Designing a minibinder for a Lysobacter substrate-binding protein

The target is an ABC transporter substrate-binding protein from Lysobacter, possibly just one domain of it. Its site spans loops and short helical stretches, mixing acidic, basic and nonpolar side chains.

Target sequence: MPAAPFPAWLLRCLATLALAGLCACNAYPRDPEQTLARVQGGVLHAGVVHDPPFVVLAPGQAPSGPEVRLVEAFAARHDARVDWQVGTHDRLMQRLEDFGLDLVVGGTAPDSPWKKRVALSEPFRDLDESGTPVMRVLALPPGENAWQLDVEAYLRSDAARAHLASDAR

The starting binder has 73 residues and meets the site with its first and second helices.

Starting sequence: QSLRERIRRLIEAIENSIRAGGAQFRYRYRRRLRENGGRVSEEEIIELLIEAIEDAINSIIFKIILFIEKLLQ

In silico complex, binder last:
């Protein structure tokens, strides 16, 4: 007669509880700088680079363009206002890496070498001046994984696509 | 997408998690320097290193879980 010091169902229950405990503790990303939580009801610090027709900067004027409106609508979903910060692309990337910005819009190619130092969003479709589809990214702080997931979920949404449609430009 | 391409993207994501841990350490170290008037003790450095390693490990585990979930779909 085989010895069974523990019932098999008890071992399965214990293993299931242990796995559930590990998954619950580590299944959701922890953002080291808590960007998602901080932006909720607060301020989204956004870097912006002149990149027509997607992002348009003019002296004495607020940033404009479909990707600016995209970021403003995203911030509104979090009850946040956008603090726009203009700068050179390299300076804005350094500020992302230093956690001084929450995202940068404009000026970043999907194959940018900065992908080694900052996070790039999954690509989204926009339209160039000819109406031809082009793949775009947002630049994000490194390692703020819950923030990146939330941004990417928005980029996939119908609301985000509406801001990038040809008739909304 | 081929399995090879999915594995390549996972490896890149893991590398990025490690780099992000480095960025977290550098940011917190510079912040601690500013707060402490230009000094960071050995004990504080060890604390910041442990935090950065924990952040990188958490990020790596998260990306592996996402990879597995996509494989099981």
């Amino acid at each position: 007669m085989p010895a069974a010091p523990f019932p098999a169902w008890l071992l399965r229950c214990l293993a299931t509880l242990a796995l559930a405990g590990l998954c619950a503790c580590n299944a959701y990303p922890r953002d080291p700088e808590q960007t998602l939580a901080r932006v909720q009801g607060g301020v989204l610090h956004a870097g912006v680079v002149h990149d027509p027709p997607f992002v348009v900067l003019a002296p004495g004027q607020a940033p404009s363009g479909p990707e600016v409106r995209l970021v403003e609508a995203f911030a509104a979903r979090h009850d946040a206002r956008v603090d726009w910060q203009v700068g050179t692309h390299d300076r804005l990337m350094q500020r992302l890496e230093d956690f001084g910005l929450d995202l940068v819009v404009g000026g970043t190619a999907p194959d940018s070498p900065w992908k080694k130092r900052v996070a790039l969003s999954e690509p989204f479709r926009d339209l160039d001046e000819s109406g031809t589809p082009v793949m775009r990214v947002l630049a994000l702080p490194p390692g703020e994984n819950a923030w990146q997931l939330d941004v990417e979920a928005y980029l996939r949404s119908d609301a985000a696509r509406a801001h990038l449609a040809s008739d909304a430009r | 997408q081929s399995l090879r391409e999915r594995i390549r993207r996972l490896i890149e994501a893991i590398e990025n998690s490690i780099r992000a841990g480095g960025a977290q350490f550098r940011y917190r170290y510079r912040r601690r320097l500013r707060e402490n008037g230009g000094r960071v003790s050995e004990e504080e450095i060890i604390e910041l290193l442990i935090e950065a390693i924990e952040d990188a490990i958490n990020s790596i585990i998260f990306k592996i879980i996402l990879f597995i979930e996509k494989l099981l779909q």

All structures and binding effects here are computed, and none has been tested by experiment. Each design is compared with the working design, the best so far. Mutations always refer to the binder.

Problem: Tyr27, on the binder's first helix, rests against the target's Glu33, Asp98 and Phe99. What does Y27W do?

Solution: By the model, binding becomes much less likely, and no reliable pose emerges. Tryptophan's double ring may not fit the space tyrosine occupies.

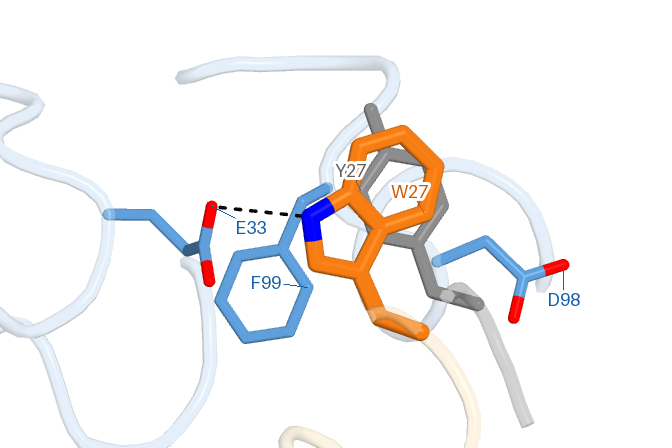
Y27W beside target Glu33, Asp98 and Phe99, with the old side chain gray, the new one orange and target residues blue. Each close-up shows one of several predicted models, with close polar atoms joined by dashes; only those that persist from model to model count as bonds in the text.

Problem: On the same helix, Arg26 forms a salt bridge with target Glu97. How does R26M fare?

Solution: This design is less likely to bind, by the model. Met26 finds no lasting partner, and although binder Gln24 gains a hydrogen bond to target Glu144, the lost charge pair probably matters more.

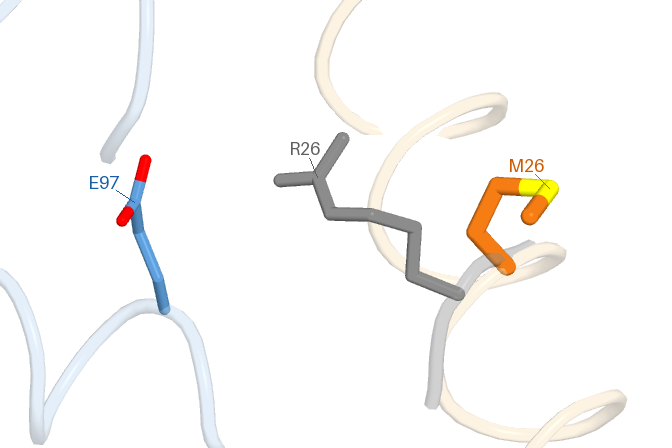
R26M beside target Glu97.

Problem: Asp55, on the binder's second helix, lies against target Pro32. What follows from D55G?

Solution: The model rates binding less likely. Gly55 loses the contact, and binder Gln24 and Phe62 slip off target Phe99 and Asn145, respectively. Glycine has no side chain to pack and may also loosen the helix.

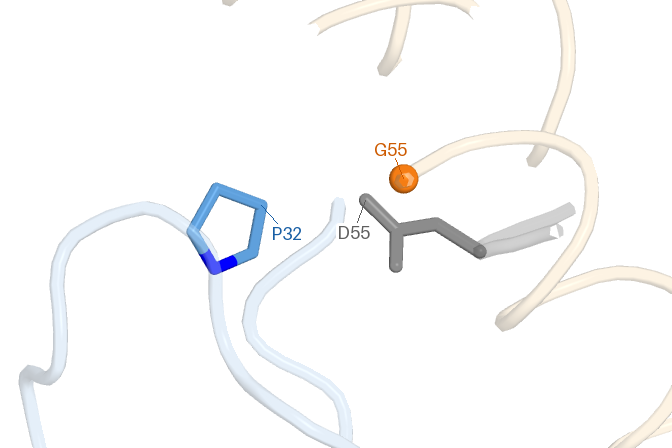
D55G beside target Pro32.

Problem: First-helix Ala23 grazes target Glu97, Phe99 and Pro142, while second-helix Ile65 has no consistent target contact. What about A23M+I65V?

Solution: The pair is less likely to bind, by the model. Met23 reaches target Arg117 and Pro142, and Val65 meets target Leu19, so the new contacts do not explain the decline. Neither mutation can be singled out.

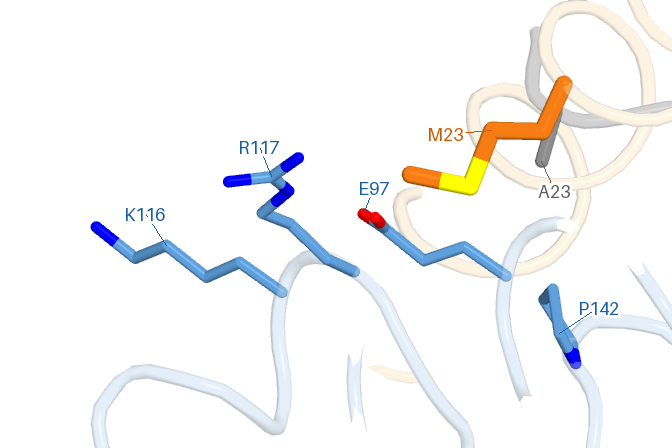
A23M among target Glu97, Lys116, Arg117 and Pro142.

Problem: First-helix Arg28 hydrogen-bonds to the backbone of target Pro32 and forms a salt bridge with target Glu33. What happens with R28H?

Solution: Binding is far less likely in the model, which cannot place the binder with confidence. Shorter and mostly uncharged, histidine probably cannot supply either interaction.

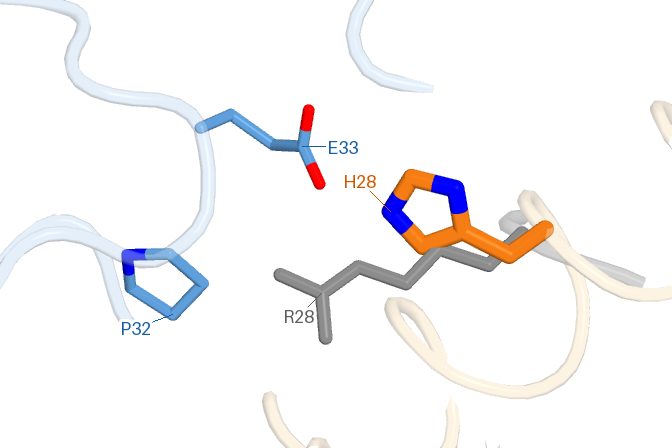
An overlay of R28H near target Pro32 and Glu33.

Problem: First-helix Gln24 sits against target Pro32 and Phe99, and Arg26 pairs with target Glu97. What is the effect of Q24L+R26L?

Solution: The design is much less likely to bind, by the model, and has no dependable pose. Leucine offers neither charge nor side-chain hydrogen bonds, which may suit this polar area poorly, though each mutation's share is unknown.

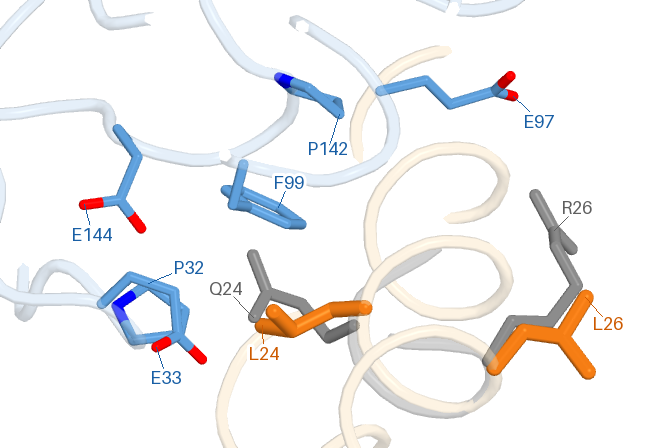
An overlay of Q24L+R26L near target Pro32, Glu33, Glu97, Phe99, Pro142 and Glu144.

Problem: Binder Arg28 engages target Pro32 and Glu33, and binder Asp55 also touches Pro32. How does R28Y+D55W turn out?

Solution: Modelled binding becomes far less likely, with no settled pose. The pair removes a salt bridge and may crowd the target's loop with bulky rings.

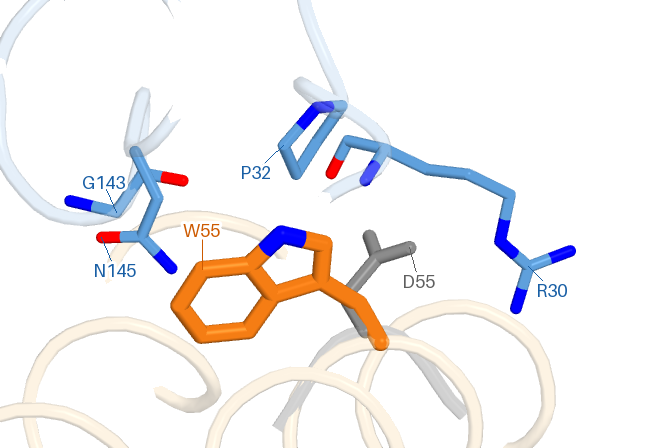
An overlay of D55W near target Arg30, Pro32, Gly143 and Asn145.

Problem: Binder Tyr27 still contacts target Glu33, Asp98 and Phe99. What does Y27I bring?

Solution: The model finds binding much less likely and the pose uncertain. With both tryptophan and isoleucine faring badly, this spot seems to need tyrosine's particular shape or its hydroxyl, beyond simple hydrophobic bulk.

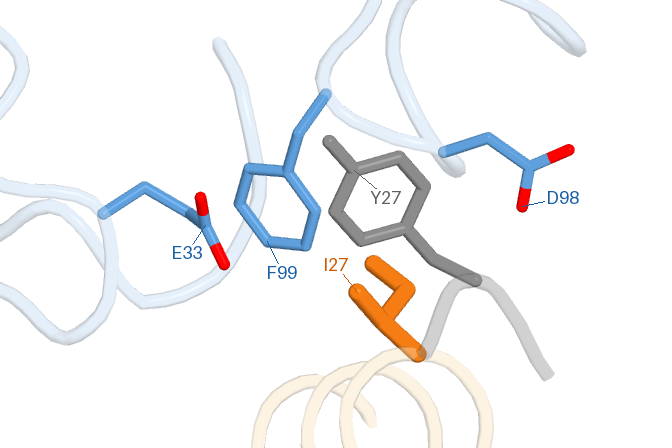
Y27I beside target Glu33, Asp98 and Phe99.

Problem: First-helix Asn16 only brushes target Lys115. What comes of N16F?

Solution: It is more likely to bind, by the model, and becomes the working design. Phe16 settles against target Lys116, Arg117, Val118, Ala119 and Pro142, although binder Tyr27 leaves target Asp98. The ring probably covers nonpolar surface that asparagine left unused, including the carbon stems of the basic side chains.

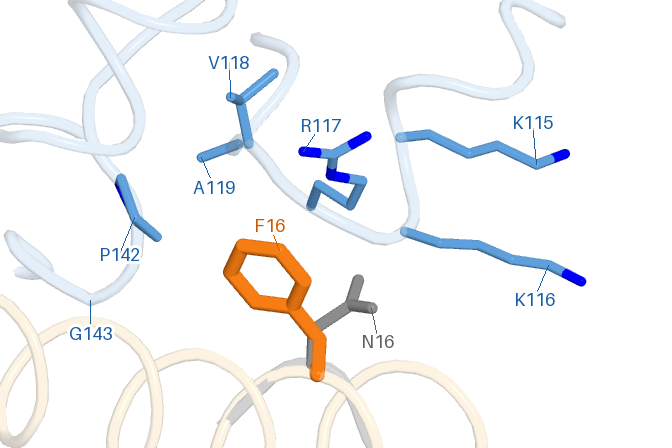
N16F beside target Lys115 through Ala119, Pro142 and Gly143.

Problem: On the second helix, Asp55 touches target Pro32, and Phe62 lies against target Pro29, Asn145 and Leu149. How does D55G+F62R do?

Solution: Binding is far less likely, by the model. The binder shifts: Arg62 touches target Pro32 and hydrogen-bonds to its backbone, Gly55 has no stable contact, and binder Arg26 loses target Glu97. D55G was already unfavorable alone, and giving up the aromatic ring may add to the cost.

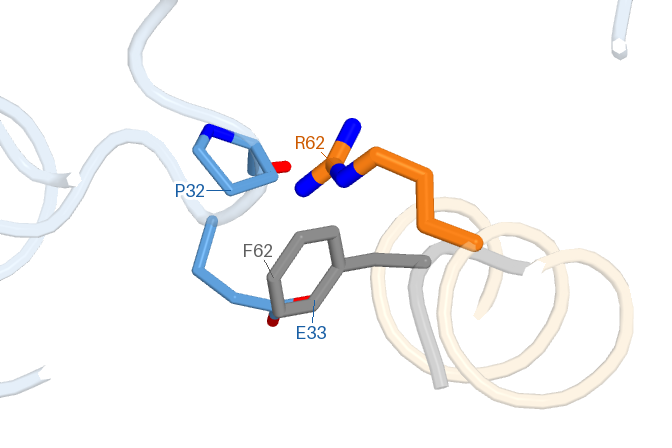
An overlay of F62R near target Pro32 and Glu33.

Problem: Second-helix Ile61 makes no regular contact with the target. What does I61R change?

Solution: The model makes this design more likely to bind, so I61R joins N16F in the working design. Arg61 just skims target Cys25, and binder Arg31 loses its salt bridge to target Glu33. These contacts do not account for the gain.

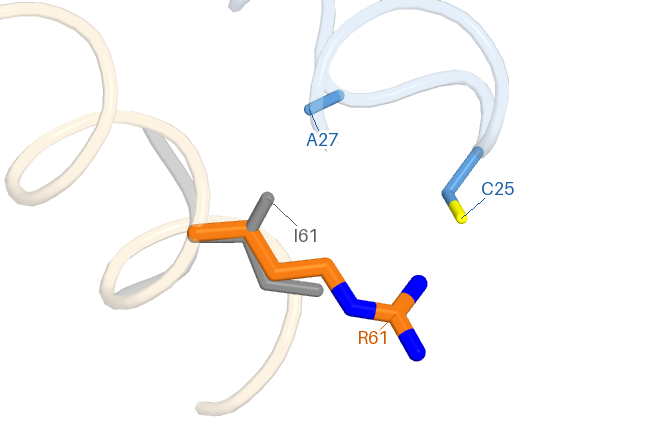
An overlay of I61R near target Cys25 and Ala27.

Problem: Second-helix Ser59 hydrogen-bonds to target Asn145, and Phe62 covers target Pro29, Asn145 and Leu149. What results from S59N+F62I?

Solution: The pair is much less likely to bind, by the model. Asn59 keeps the hydrogen bond, but Ile62 retains only target Pro29. The reduced packing is a plausible cause, though S59N may contribute.

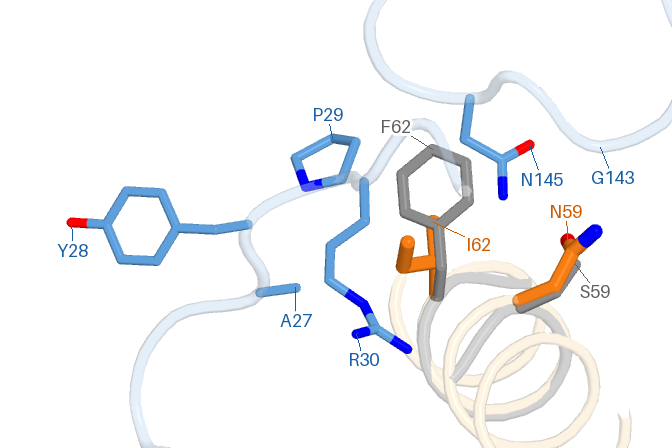
An overlay of S59N+F62I near target Ala27 through Arg30, Gly143 and Asn145.

Problem: Binder Arg28 holds target Pro32 and Glu33, while binder Phe62 meets target Pro29, Asn145 and Leu149. What about R28E+F62I?

Solution: By the model, binding is far less likely, and no trustworthy pose appears. Glutamate would face a like charge in target Glu33, and isoleucine lacks the broad ring, so both may play a part.

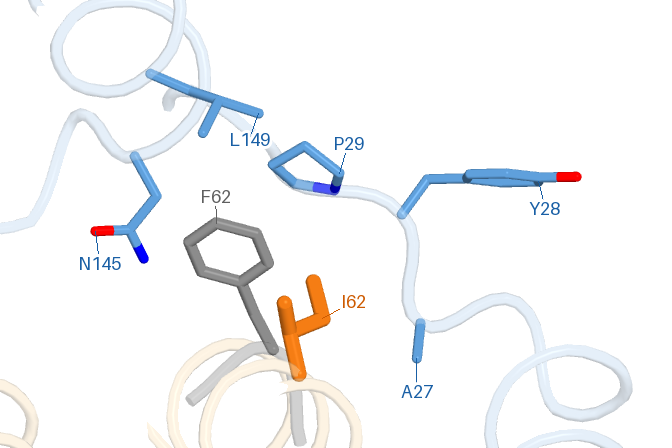
An overlay of F62I near target Ala27, Tyr28, Pro29, Asn145 and Leu149.

Problem: Binder Gln24 now touches target Pro32, Glu33 and Phe99, and binder Phe62 keeps its contacts with target Pro29, Asn145 and Leu149. How does Q24Y+F62Y fare?

Solution: This design is more likely to bind, by the model, and both mutations enter the working design. Tyr24 keeps glutamine's contacts and extends to target Gly143 and Glu144, hydrogen-bonding to Glu144 and to the backbone from Pro142 through Glu144. Tyr62 keeps target Pro29 and Asn145 but loses Leu149, and binder Arg31 regains target Glu33. A ring with a polar tip seems well suited to position 24, but neither mutation is tried alone.

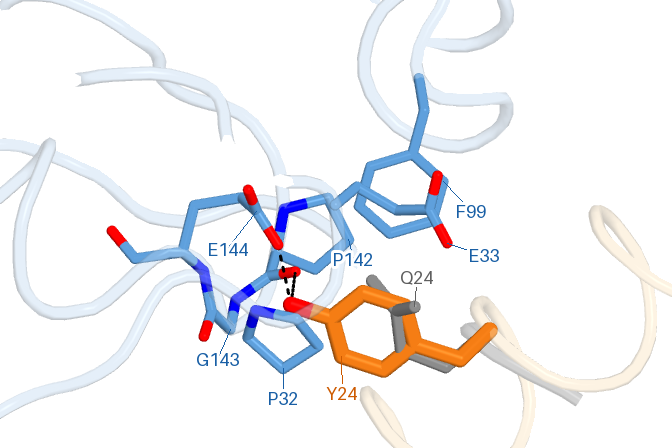
Q24Y among target Pro32, Glu33, Phe99, Pro142, Gly143 and Glu144.

Problem: Second-helix Ile65 now rests on target Ala27. What does I65V do?

Solution: The design is about as likely to bind as before, by the model, and the working design keeps isoleucine. Val65 preserves the contact, so the extra carbon appears to matter little. This hints that A23M drove the earlier decline, although the rest of the binder has since changed.

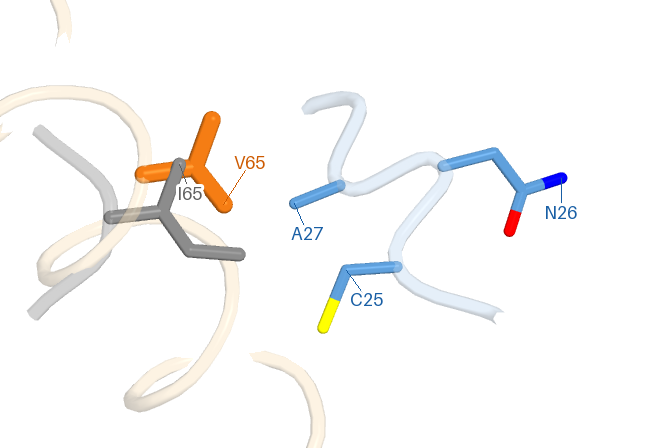
I65V beside target Cys25, Asn26 and Ala27.

Problem: First-helix Arg31 forms a salt bridge with target Glu33, and second-helix Lys63 lightly touches target Asn145. What follows from R31Y+K63D?

Solution: Binding becomes much less likely, by the model, with no convincing pose. The pair removes positive charge and adds negative charge near an acidic part of the target. Losing the bridge may not be the whole reason, since I61R improved the prediction without it.

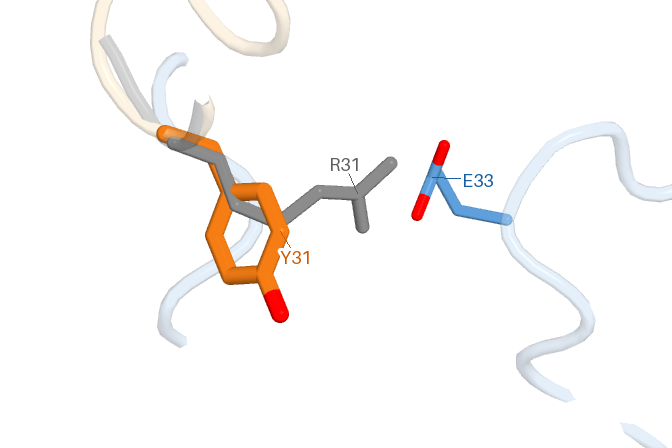
An overlay of R31Y near target Glu33.

The best design overall carries N16F+Q24Y+I61R+F62Y. By the model, it is far more likely to bind than the starting design, and its interface is predicted with confidence.

Final sequence: QSLRERIRRLIEAIEFSIRAGGAYFRYRYRRRLRENGGRVSEEEIIELLIEAIEDAINSIRYKIILFIEKLLQ

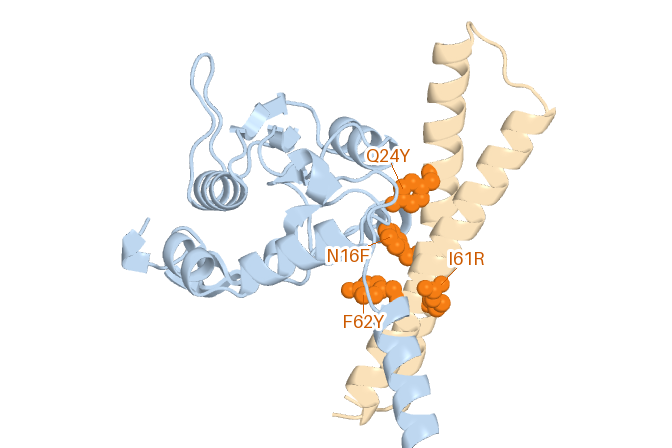
The final complex, with the target pale blue, the binder pale orange and side chains that differ from the start as orange spheres.

The predictions favor a binder that combines aromatic packing with positive charge. On its first helix, Phe16 covers the target's Lys116 to Ala119 stretch and Pro142, Tyr24 links the target's Pro32 and Phe99 to the Pro142 to Glu144 loop, and Tyr27 fits against target Glu33 and Phe99. Arginines meet the target's acids: binder Arg26 pairs with Glu97, Arg30 with Asp98, and Arg28 and Arg31 with Glu33.

On the second helix, the predictions favor keeping Asp55 against target Pro32, a hydrogen-bonding residue at 59 for target Asn145, and an aromatic ring at 62 over target Pro29. Arginine is preferred to isoleucine at 61 for unclear reasons, and either isoleucine or valine serves at 65. They argue against replacing Tyr27 with tryptophan or isoleucine, removing the charge at 26 or 28, and putting glycine at 55. More tentatively, since the evidence comes from paired mutations, they disfavor a long side chain at 23, a nonaromatic one at 62, and new acidic residues facing the site.